# Side-chain substitutions in a minibinder against beta-phosphoglucomutase

The starting design is a helical minibinder of 86 residues that lays its second and third helices against a mostly helical patch of beta-phosphoglucomutase from Planctomycetia. All structures, and all verdicts on whether a substitution helps, harms or preserves binding, come from computation rather than measurement.

Target sequence: MPPTAVLFDFDGVIADTENYHVAAWQRTLIRMGWELADEAAAPSAEMDDRAFAAELFAARGLDEADVEGWVRKKQDLTVQMIRLHPRIYLGVAELFRALSGRARLAVVSTTWRENVEAFLDAAGLADAVELIVAKEDEAAPKPAPDAYLLALERLGAAPADAIAVEHSPEGLAAASAAGLPRLAVGHRRERGDWIGEARFVPSFEDLAEVLEQLGFSERKPS

Starting binder sequence: MSSEEAEEILDNLKEVKEDLKRGDEEKLKENHFTVGYKVYMYMKNEPQYYKVLRLLSKAEDAYEFGNFDKYLEILDEIEEEVEKAA

Predicted complex (target, then binder):
């Protein structure tokens, strides 16, 4: 039976903008006069913005009261990059159009709501997405199931009637822990052990294959 | 960095200079920001990368203080670094 809801991870599935996070920190740190911005920004790839800034400021003896303002400046840059350059993976727009009216679409992301909203607006996808679960909403980040469980609760959907679309071991683990069927998308990553028992597509370019792996029957026009 | 990628950055810098001549502040700011974006996308592994980011930050200050001669001088310096990386 086809799913009634498809729960999309954001970075690495829909949006090819994850590196904007590091780029925005590099530019923020340089703007503020830091000579070692390249070394200082690298850990931000794996950290929450507030946690990163707090750690960096503490390590350098800077006033922690200023963290919020610097995070806001970095966030403004991130949003501007997204609005002007909403890099989208090939096939996403066609997939969203094909699913519209057939399934409810949600985005389940560990990034800020503002980033997801800016991207969906700039890419022309906002009308297709019914629900966003963002970093602000989750009690614990992936691989904890919390974001997926919240999405299911807000949709009023049973896990068996939905499917998660993920690109990462952490995201697949989160979806698995929430009891969700899973489709892994590679984009730049080859099929391998990281997929576990998830279904797999190499990209969204072959729409018929993607729909089949999501559990939809193909219907040829006559 | 490929020569095609370098040309994209250089063409964008030309657009910024034209925006300044026309007094189109909104387009200038957008195109200036896009230079920074392309620098990140194309030059992040080049030895010139952090120097160019610092030059972009200095250019922003010059523009905000109305020092347009200095702004153009810095853009020329950015062009030189981009050319070295190609």
């Amino acid at each position: 039976m086809p799913p009634t809801a498809v729960l999309f991870d954001f970075d690495g599935v829909i949006a090819d903008t994850e590196n904007y996070h590091v780029a925005a920190w590099q530019r923020t740190l340089i703007r503020m006069g830091w000579e070692l911005a390249d070394e200082a920004a690298a850990p931000s790839a794996e950290m929450d913005d507030r946690a990163f800034a707090a750690e960096l400021f503490a390590a350098r003896g800077l006033d922690e009261a200023d963290v919020e303002g610097w995070v806001r400046k970095k966030q403004d840059l991130t949003v501007q990059m997204i609005r002007l350059h909403p890099r989208i993976y090939l096939g996403v727009a066609e997939l969203f159009r094909a699913l519209s009216g057939r399934a409810r679409l949600a985005v389940v992301s560990t990034t800020w709501r503002e980033n997801v909203e800016a991207f969906l607006d700039a890419a022309g996808l906002a009308d297709a997405v019914e629900l966003i679960v963002a970093k602000e909403d989750e009690a614990a980040p992936k691989p904890a199931p919390d974001a997926y469980l919240l999405a299911l609760e807000r949709l009023g959907a049973a896990p068996a009637d939905a499917i998660a679309v993920e690109h990462s071991p952490e995201g697949l683990a989160a979806a698995s822990a929430a009891g969700l069927p899973r489709l892994a998308v590679g984009h730049r990553r080859e099929r391998g052990d990281w997929i576990g028992e998830a279904r797999f597509v190499p990209s969204f370019e072959d729409l018929a294959e993607v729909l089949e792996q999501l559990g939809f029957s193909e219907r040829k026009p006559s | 960095m490929s020569s095609e990628e370098a040309e994209e950055i250089l063409d964008n810098l030309k657009e910024v200079k034209e925006d300044l001549k026309r007094g189109d502040e909104e387009k200038l700011k957008e195109n200036h920001f896009t230079v920074g974006y392309k620098v990140y996308m194309y030059m992040k592994n080049e030895p010139q990368y952090y120097k160019v980011l610092r030059l972009l930050s200095k250019a922003e200050d010059a523009y905000e203080f109305g020092n347009f001669d200095k702004y153009l001088e810095i853009l020329d310096e950015i062009e030189e670094e981009v050319e070295k990386a190609a």

Binder helix 2 covers the target's Asn19 to Ala23 region and the stretch from Leu77 to Arg87. Helix 3 runs past target Gln26, Arg27, Ile30 and Arg31 and reaches the loop bearing Ala37 and Asp38. Each candidate is made from, and compared with, the reference, meaning the best design so far.

## 1. Y49M

Y49M is predicted to impair binding severely. In the reference, Tyr49 on binder helix 3 rests against target Gln26 and hydrogen-bonds to it. Methionine has neither the ring nor the hydroxyl, which may explain why the candidate cannot be placed reliably on the target.

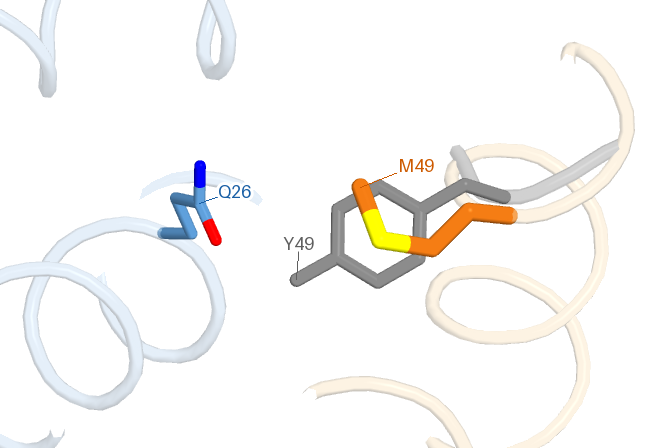
Y49M near target Gln26, overlaid on the reference pose, with the old side chain gray, the new one orange and target residues blue. The close-ups each come from a single predicted structure, whose polar contacts are dashed; the discussion ignores those that don't recur across predictions.

## 2. Y50F/L53E/R54E/D61N

With Y50F/L53E/R54E/D61N, predicted affinity is much lower, and no dependable binding mode emerges. These helix 3 substitutions remove the hydroxyl that bonds to target Gln26, put acids at positions 53 and 54 near the nonpolar target Ile30, and neutralize a salt-bridge partner of target Arg31. Their individual effects cannot be separated.

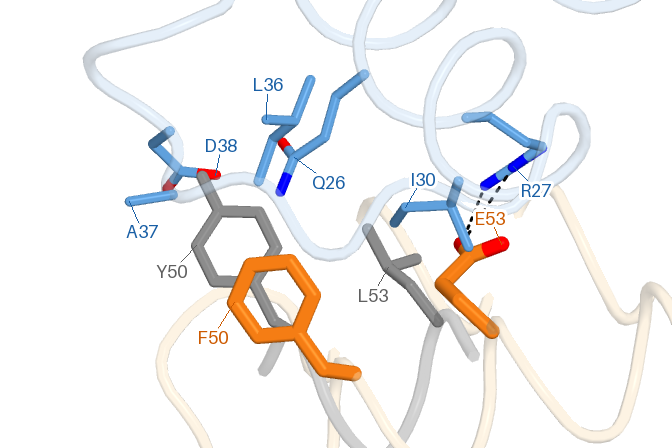
Y50F and L53E with target Gln26, Ile30 and Leu36 to Asp38.

## 3. Y50F

Y50F alone is predicted to improve binding. Binder Tyr50 hydrogen-bonds to target Gln26 and touches Ala37 and Asp38; Phe50 gives up the bond, keeps both loop contacts and adds Leu36. A more hydrophobic ring apparently suits this loop, even though binder Asp61 loses its salt bridge to target Arg31. The candidate becomes the reference.

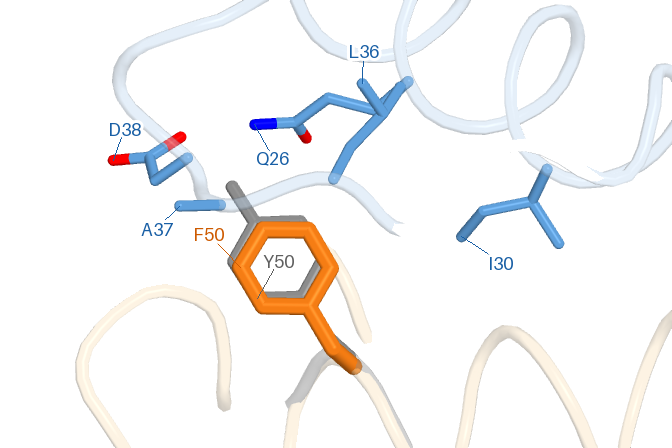
Y50F with target Gln26, Leu36, Ala37 and Asp38.

## 4. F33H/R54V

F33H/R54V is far less likely to bind, by the model, and its position is uncertain. Phe33 on binder helix 2 sits against target Leu77, Gln80, Met81 and Leu84, whereas binder Arg54 only grazes target Ile30. Polar histidine on that largely hydrophobic surface is the likelier problem, though it is not isolated.

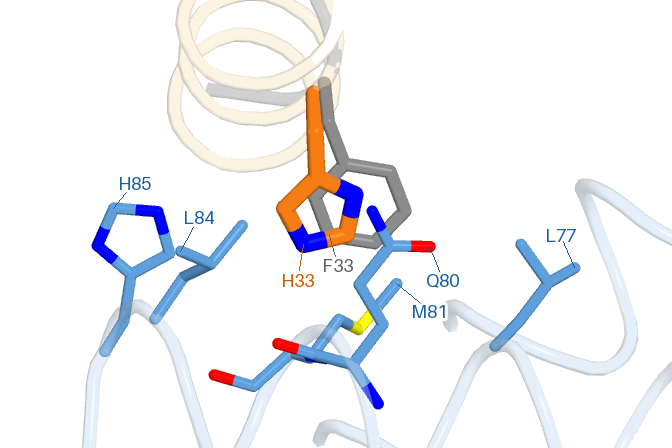
F33H overlaid on the reference pose, with target Leu77, Gln80, Met81 and Leu84.

## 5. F33D

The predicted effect of F33D is strongly negative. Aspartate replaces the ring facing target Leu77, Met81 and Leu84, and no credible complex remains. Burying a carboxylate among these nonpolar side chains probably strips it of water with little compensation.

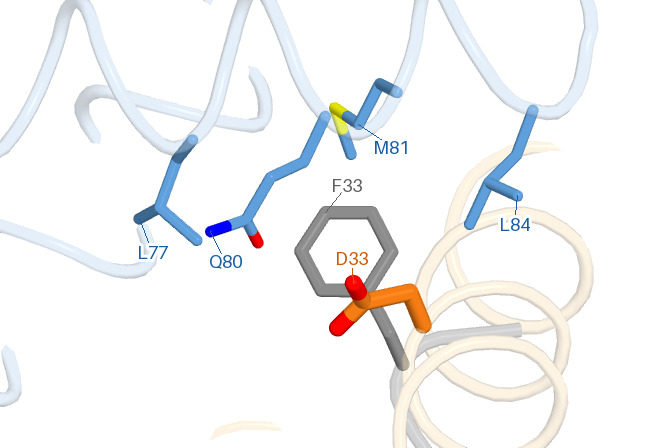
F33D with target Leu77, Gln80, Met81 and Leu84.

## 6. T34S/M41H

Under T34S/M41H the modelled interface deteriorates sharply, leaving no reliable arrangement. On binder helix 2, Thr34 hydrogen-bonds to target His85 and Met41 lies against target Arg87. Serine retains a hydroxyl, so exchanging flexible methionine for a polar ring is the larger chemical change, but the pair does not establish a cause.

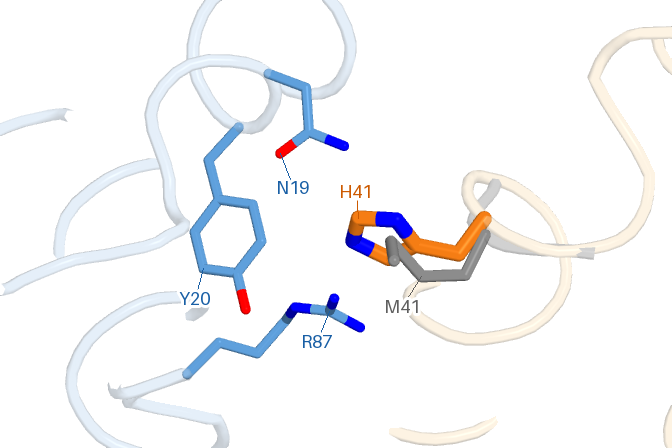
M41H overlaid on the reference pose, with target Asn19, Tyr20 and Arg87.

## 7. E30W/F33L/S57E/E60D

Predicted affinity falls steeply with E30W/F33L/S57E/E60D, and the binding mode is unresolved. Binder positions 30 and 33, both touching target Leu84, are reshaped together. On helix 3, Ser57 grows into an acid near target Ile30 and Arg31, while Glu60, salt-bridged to target Arg27 and Arg31, is shortened. Crowding or lost reach could each contribute.

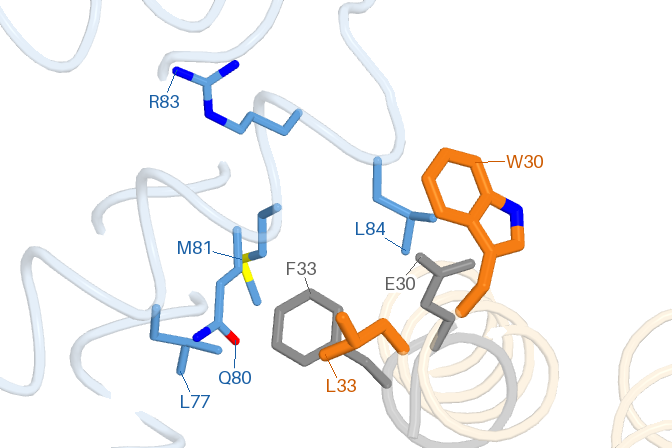
F33L and E30W with target Leu77, Gln80, Met81, Arg83 and Leu84.

## 8. L53I

L53I has lower predicted affinity. Isoleucine touches target Ile30 as leucine does, and binder Arg54 gains a contact with target Glu35, so the contacts do not account for the decline. Branching close to the backbone may fit this helical position less well.

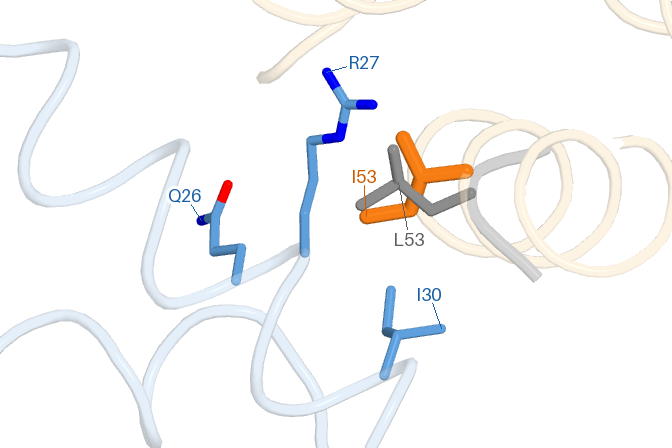
L53I with target Gln26, Arg27 and Ile30.

## 9. T34S/F50Y/L53E/E60A

T34S/F50Y/L53E/E60A is predicted to impair binding greatly, with no trustworthy placement. It trims the residue bonded to target His85, restores the hydroxyl at binder position 50, puts a charge against target Ile30 and removes the acid bridging target Arg27 and Arg31. The last two changes look chemically costly, but neither is tested alone.

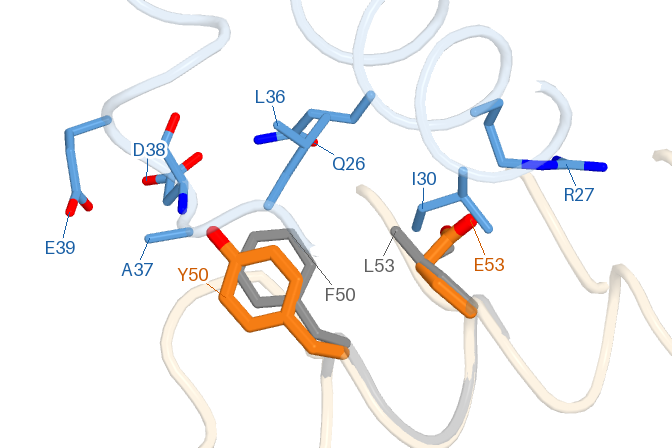
F50Y and L53E overlaid on the reference pose, with target Gln26, Ile30 and Leu36 to Glu39.

## 10. F33D/T34D/Y37R/R54Q

By the model, F33D/T34D/Y37R/R54Q is much less likely to bind and has no settled position. F33D is already damaging alone. This candidate also alters the hydrogen-bond partner of target His85 and replaces binder Tyr37, which bonds to target Tyr20 and touches His85, with a positive charge. R54Q affects only a marginal contact.

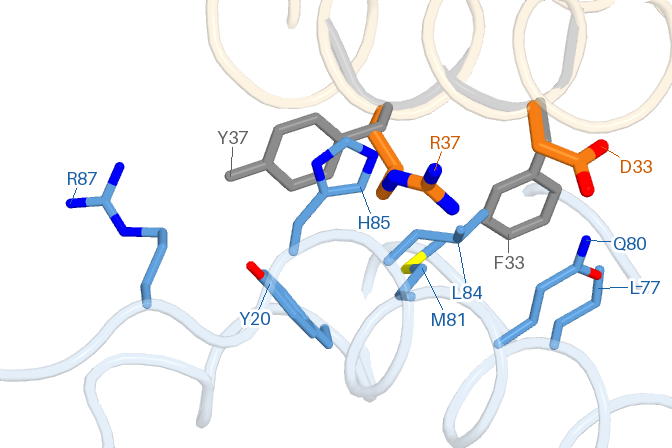
F33D and Y37R overlaid on the reference pose, with target Tyr20, Met81, Leu84, His85 and Arg87.

## 11. V39A/S57D

The modelled interface improves with V39A/S57D. Binder Ser57 only brushes target Ile30 and Arg31, whereas Asp57 settles against both and forms a salt bridge with Arg31. Binder Asp61 regains its bridge to Arg31, Phe50 reaches target Gln26 and Phe33 gains a backbone hydrogen bond with target Arg27, although Glu60 loses its bridge to Arg27.

Position 39 makes no persistent target contact, so the added charge pairing is the plausible, unproven, source of the gain. Both substitutions enter the reference.

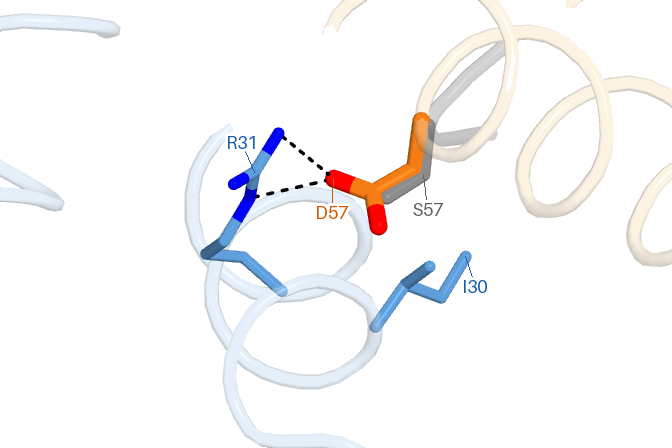
S57D with target Ile30 and Arg31.

## 12. S3E

S3E leaves predicted affinity essentially unchanged. This position on binder helix 1 has no lasting target contact as either serine or glutamate, and the reference is retained.

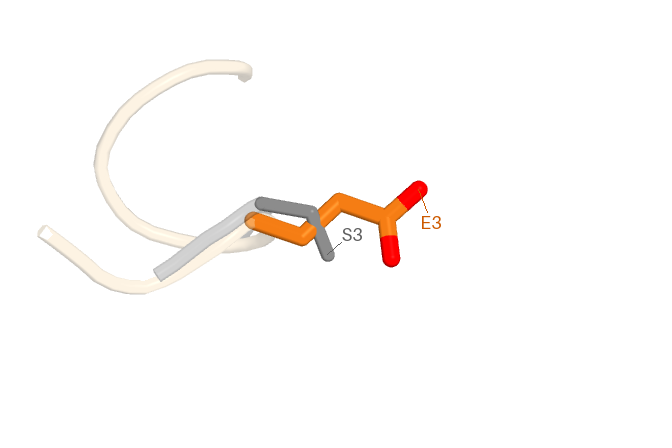
S3E, with no target residue close enough to be drawn.

## 13. Y40F/D61N

The predicted effect of Y40F/D61N is neutral. Binder Phe40 still covers target Asn19 and Ala23 but loses the tyrosine's hydrogen bond to the Asn19 backbone and its contact with Gln26. Asn61 gives up the salt bridge to target Arg31. These interactions appear dispensable here, but the substitutions are not adopted.

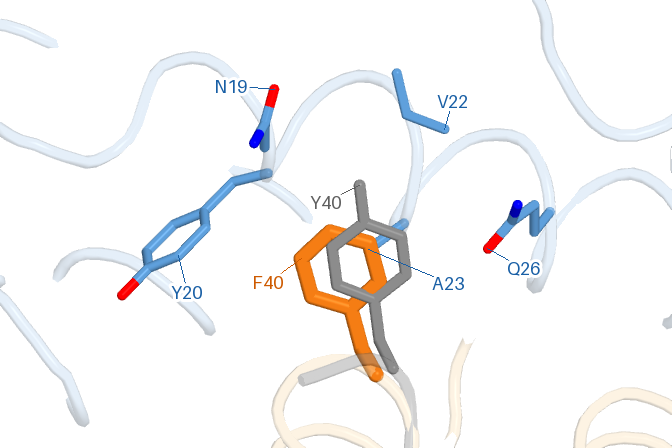
Y40F with target Asn19, Ala23 and Gln26.

## 14. F33I/Y37D/Y40A/D57E

F33I/Y37D/Y40A/D57E has far lower predicted affinity and no well-defined complex. Binder helix 2 loses the rings facing target Met81 and Leu84, Tyr20 and His85, and Asn19 and Ala23, while the acid paired with target Arg31 lengthens. The combined loss of contact surface is a likely explanation.

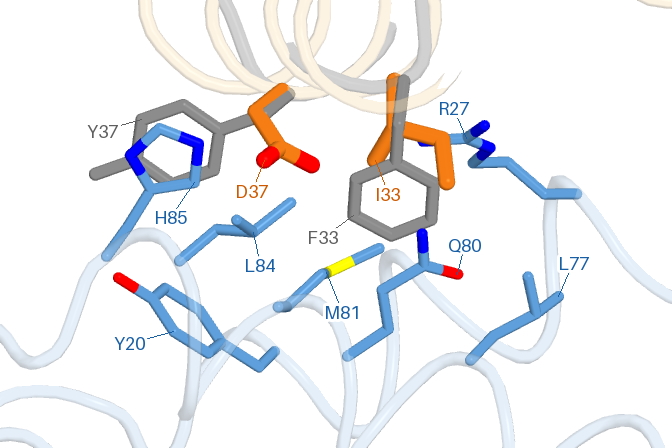
F33I and Y37D overlaid on the reference pose, with target Tyr20, Met81, Leu84 and His85.

## 15. E26A/K29S/L53K/D57F

For E26A/K29S/L53K/D57F, the predicted effect is heavily negative and the placement unreliable. Binder positions 26 and 29 do not consistently touch the target. Suspicion therefore falls on Lys53, which brings a positive charge to target Ile30 near Arg27, and Phe57, which cannot form the salt bridge to target Arg31.

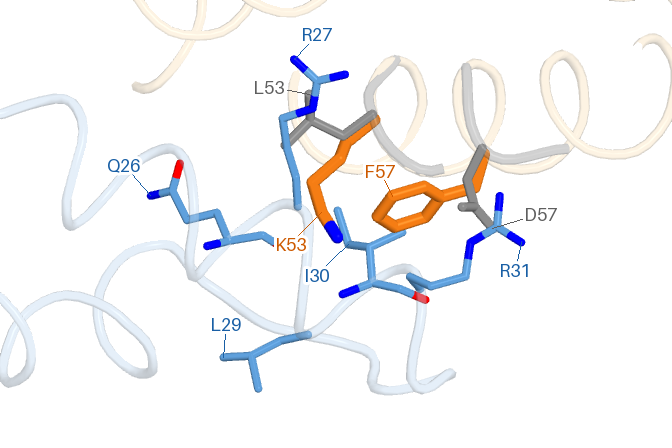
L53K and D57F overlaid on the reference pose, with target Arg27, Ile30 and Arg31.

## 16. D11N/F33V/T34S/F65K

Predicted affinity is higher with D11N/F33V/T34S/F65K. Binder Val33 keeps the contacts with target Leu77, Gln80, Met81 and Leu84 while releasing Arg27, so this patch seems not to require an aromatic ring. Ser34 preserves the hydrogen bond to target His85, and binder Tyr37 gains contact with target Arg87. The bonds from binder Tyr40 to the target Asn19 backbone and from Asp61 to target Arg31 are lost.

Positions 11 and 65 have no stable target contacts. The contacts do not clearly explain the gain, and no single substitution can be credited. All four pass into the reference.

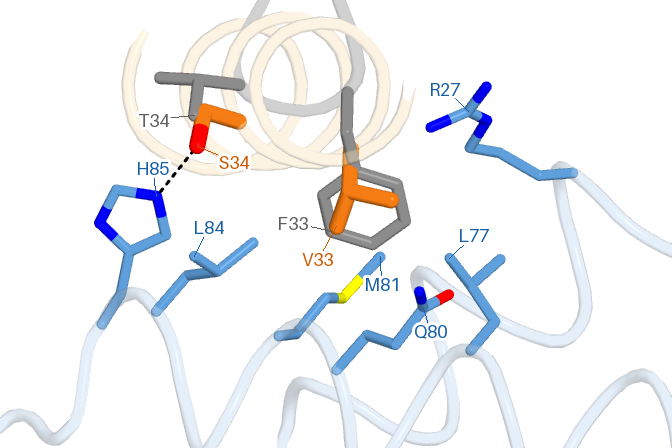
F33V and T34S with target Leu77, Gln80, Met81, Leu84 and His85.

## 17. L53V/L56R

L53V/L56R is predicted to impair binding markedly, yielding no convincing complex. Binder Leu53 lies against target Arg27 and Ile30, and Leu56 skims Arg27. The shorter, branched valine may fit poorly, echoing L53I, while the new arginine may repel target Arg27.

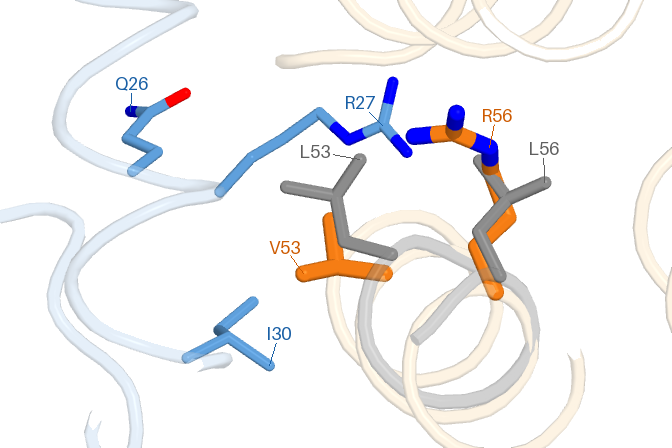
L53V and L56R overlaid on the reference pose, with target Gln26, Arg27 and Ile30.

## Final design and target preferences

The best design is candidate 16, which carries D11N/F33V/T34S/V39A/Y50F/S57D/F65K. Its predicted binding is far better than that of the starting design, and its interface is modelled with confidence.

Final binder sequence: MSSEEAEEILNNLKEVKEDLKRGDEEKLKENHVSVGYKAYMYMKNEPQYFKVLRLLDKAEDAYEKGNFDKYLEILDEIEEEVEKAA

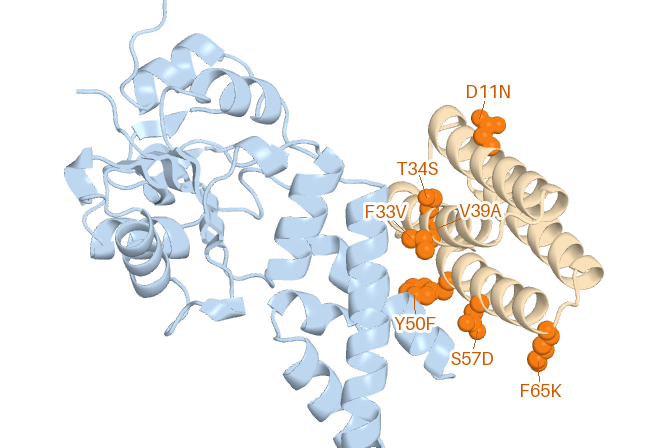
The final complex, with the target pale blue, the binder pale orange and side chains that differ from the start as orange spheres.

On binder helix 2, the predictions favor a nonpolar residue at position 33, valine or phenylalanine, against target Leu77, Met81 and Leu84, and a small hydroxyl side chain at 34 for target His85. Tyr37 and Met41 cover target Tyr20 and Arg87, though neither is varied alone. Position 40 appears to accept either tyrosine or phenylalanine over target Asn19 and Ala23.

On helix 3, they favor Tyr49 for target Gln26, Phe50 for the target's Leu36 to Asp38 loop, and Leu53 against target Ile30. Asp57 and Glu60 supply negative charge to target Arg31 and Arg27, while Asp61 seems optional.

The clearest substitutions to avoid, by the model, are aspartate at binder position 33, methionine at 49 and isoleucine at 53. Charged residues at 53 also look unfavorable, although they appear only alongside other substitutions.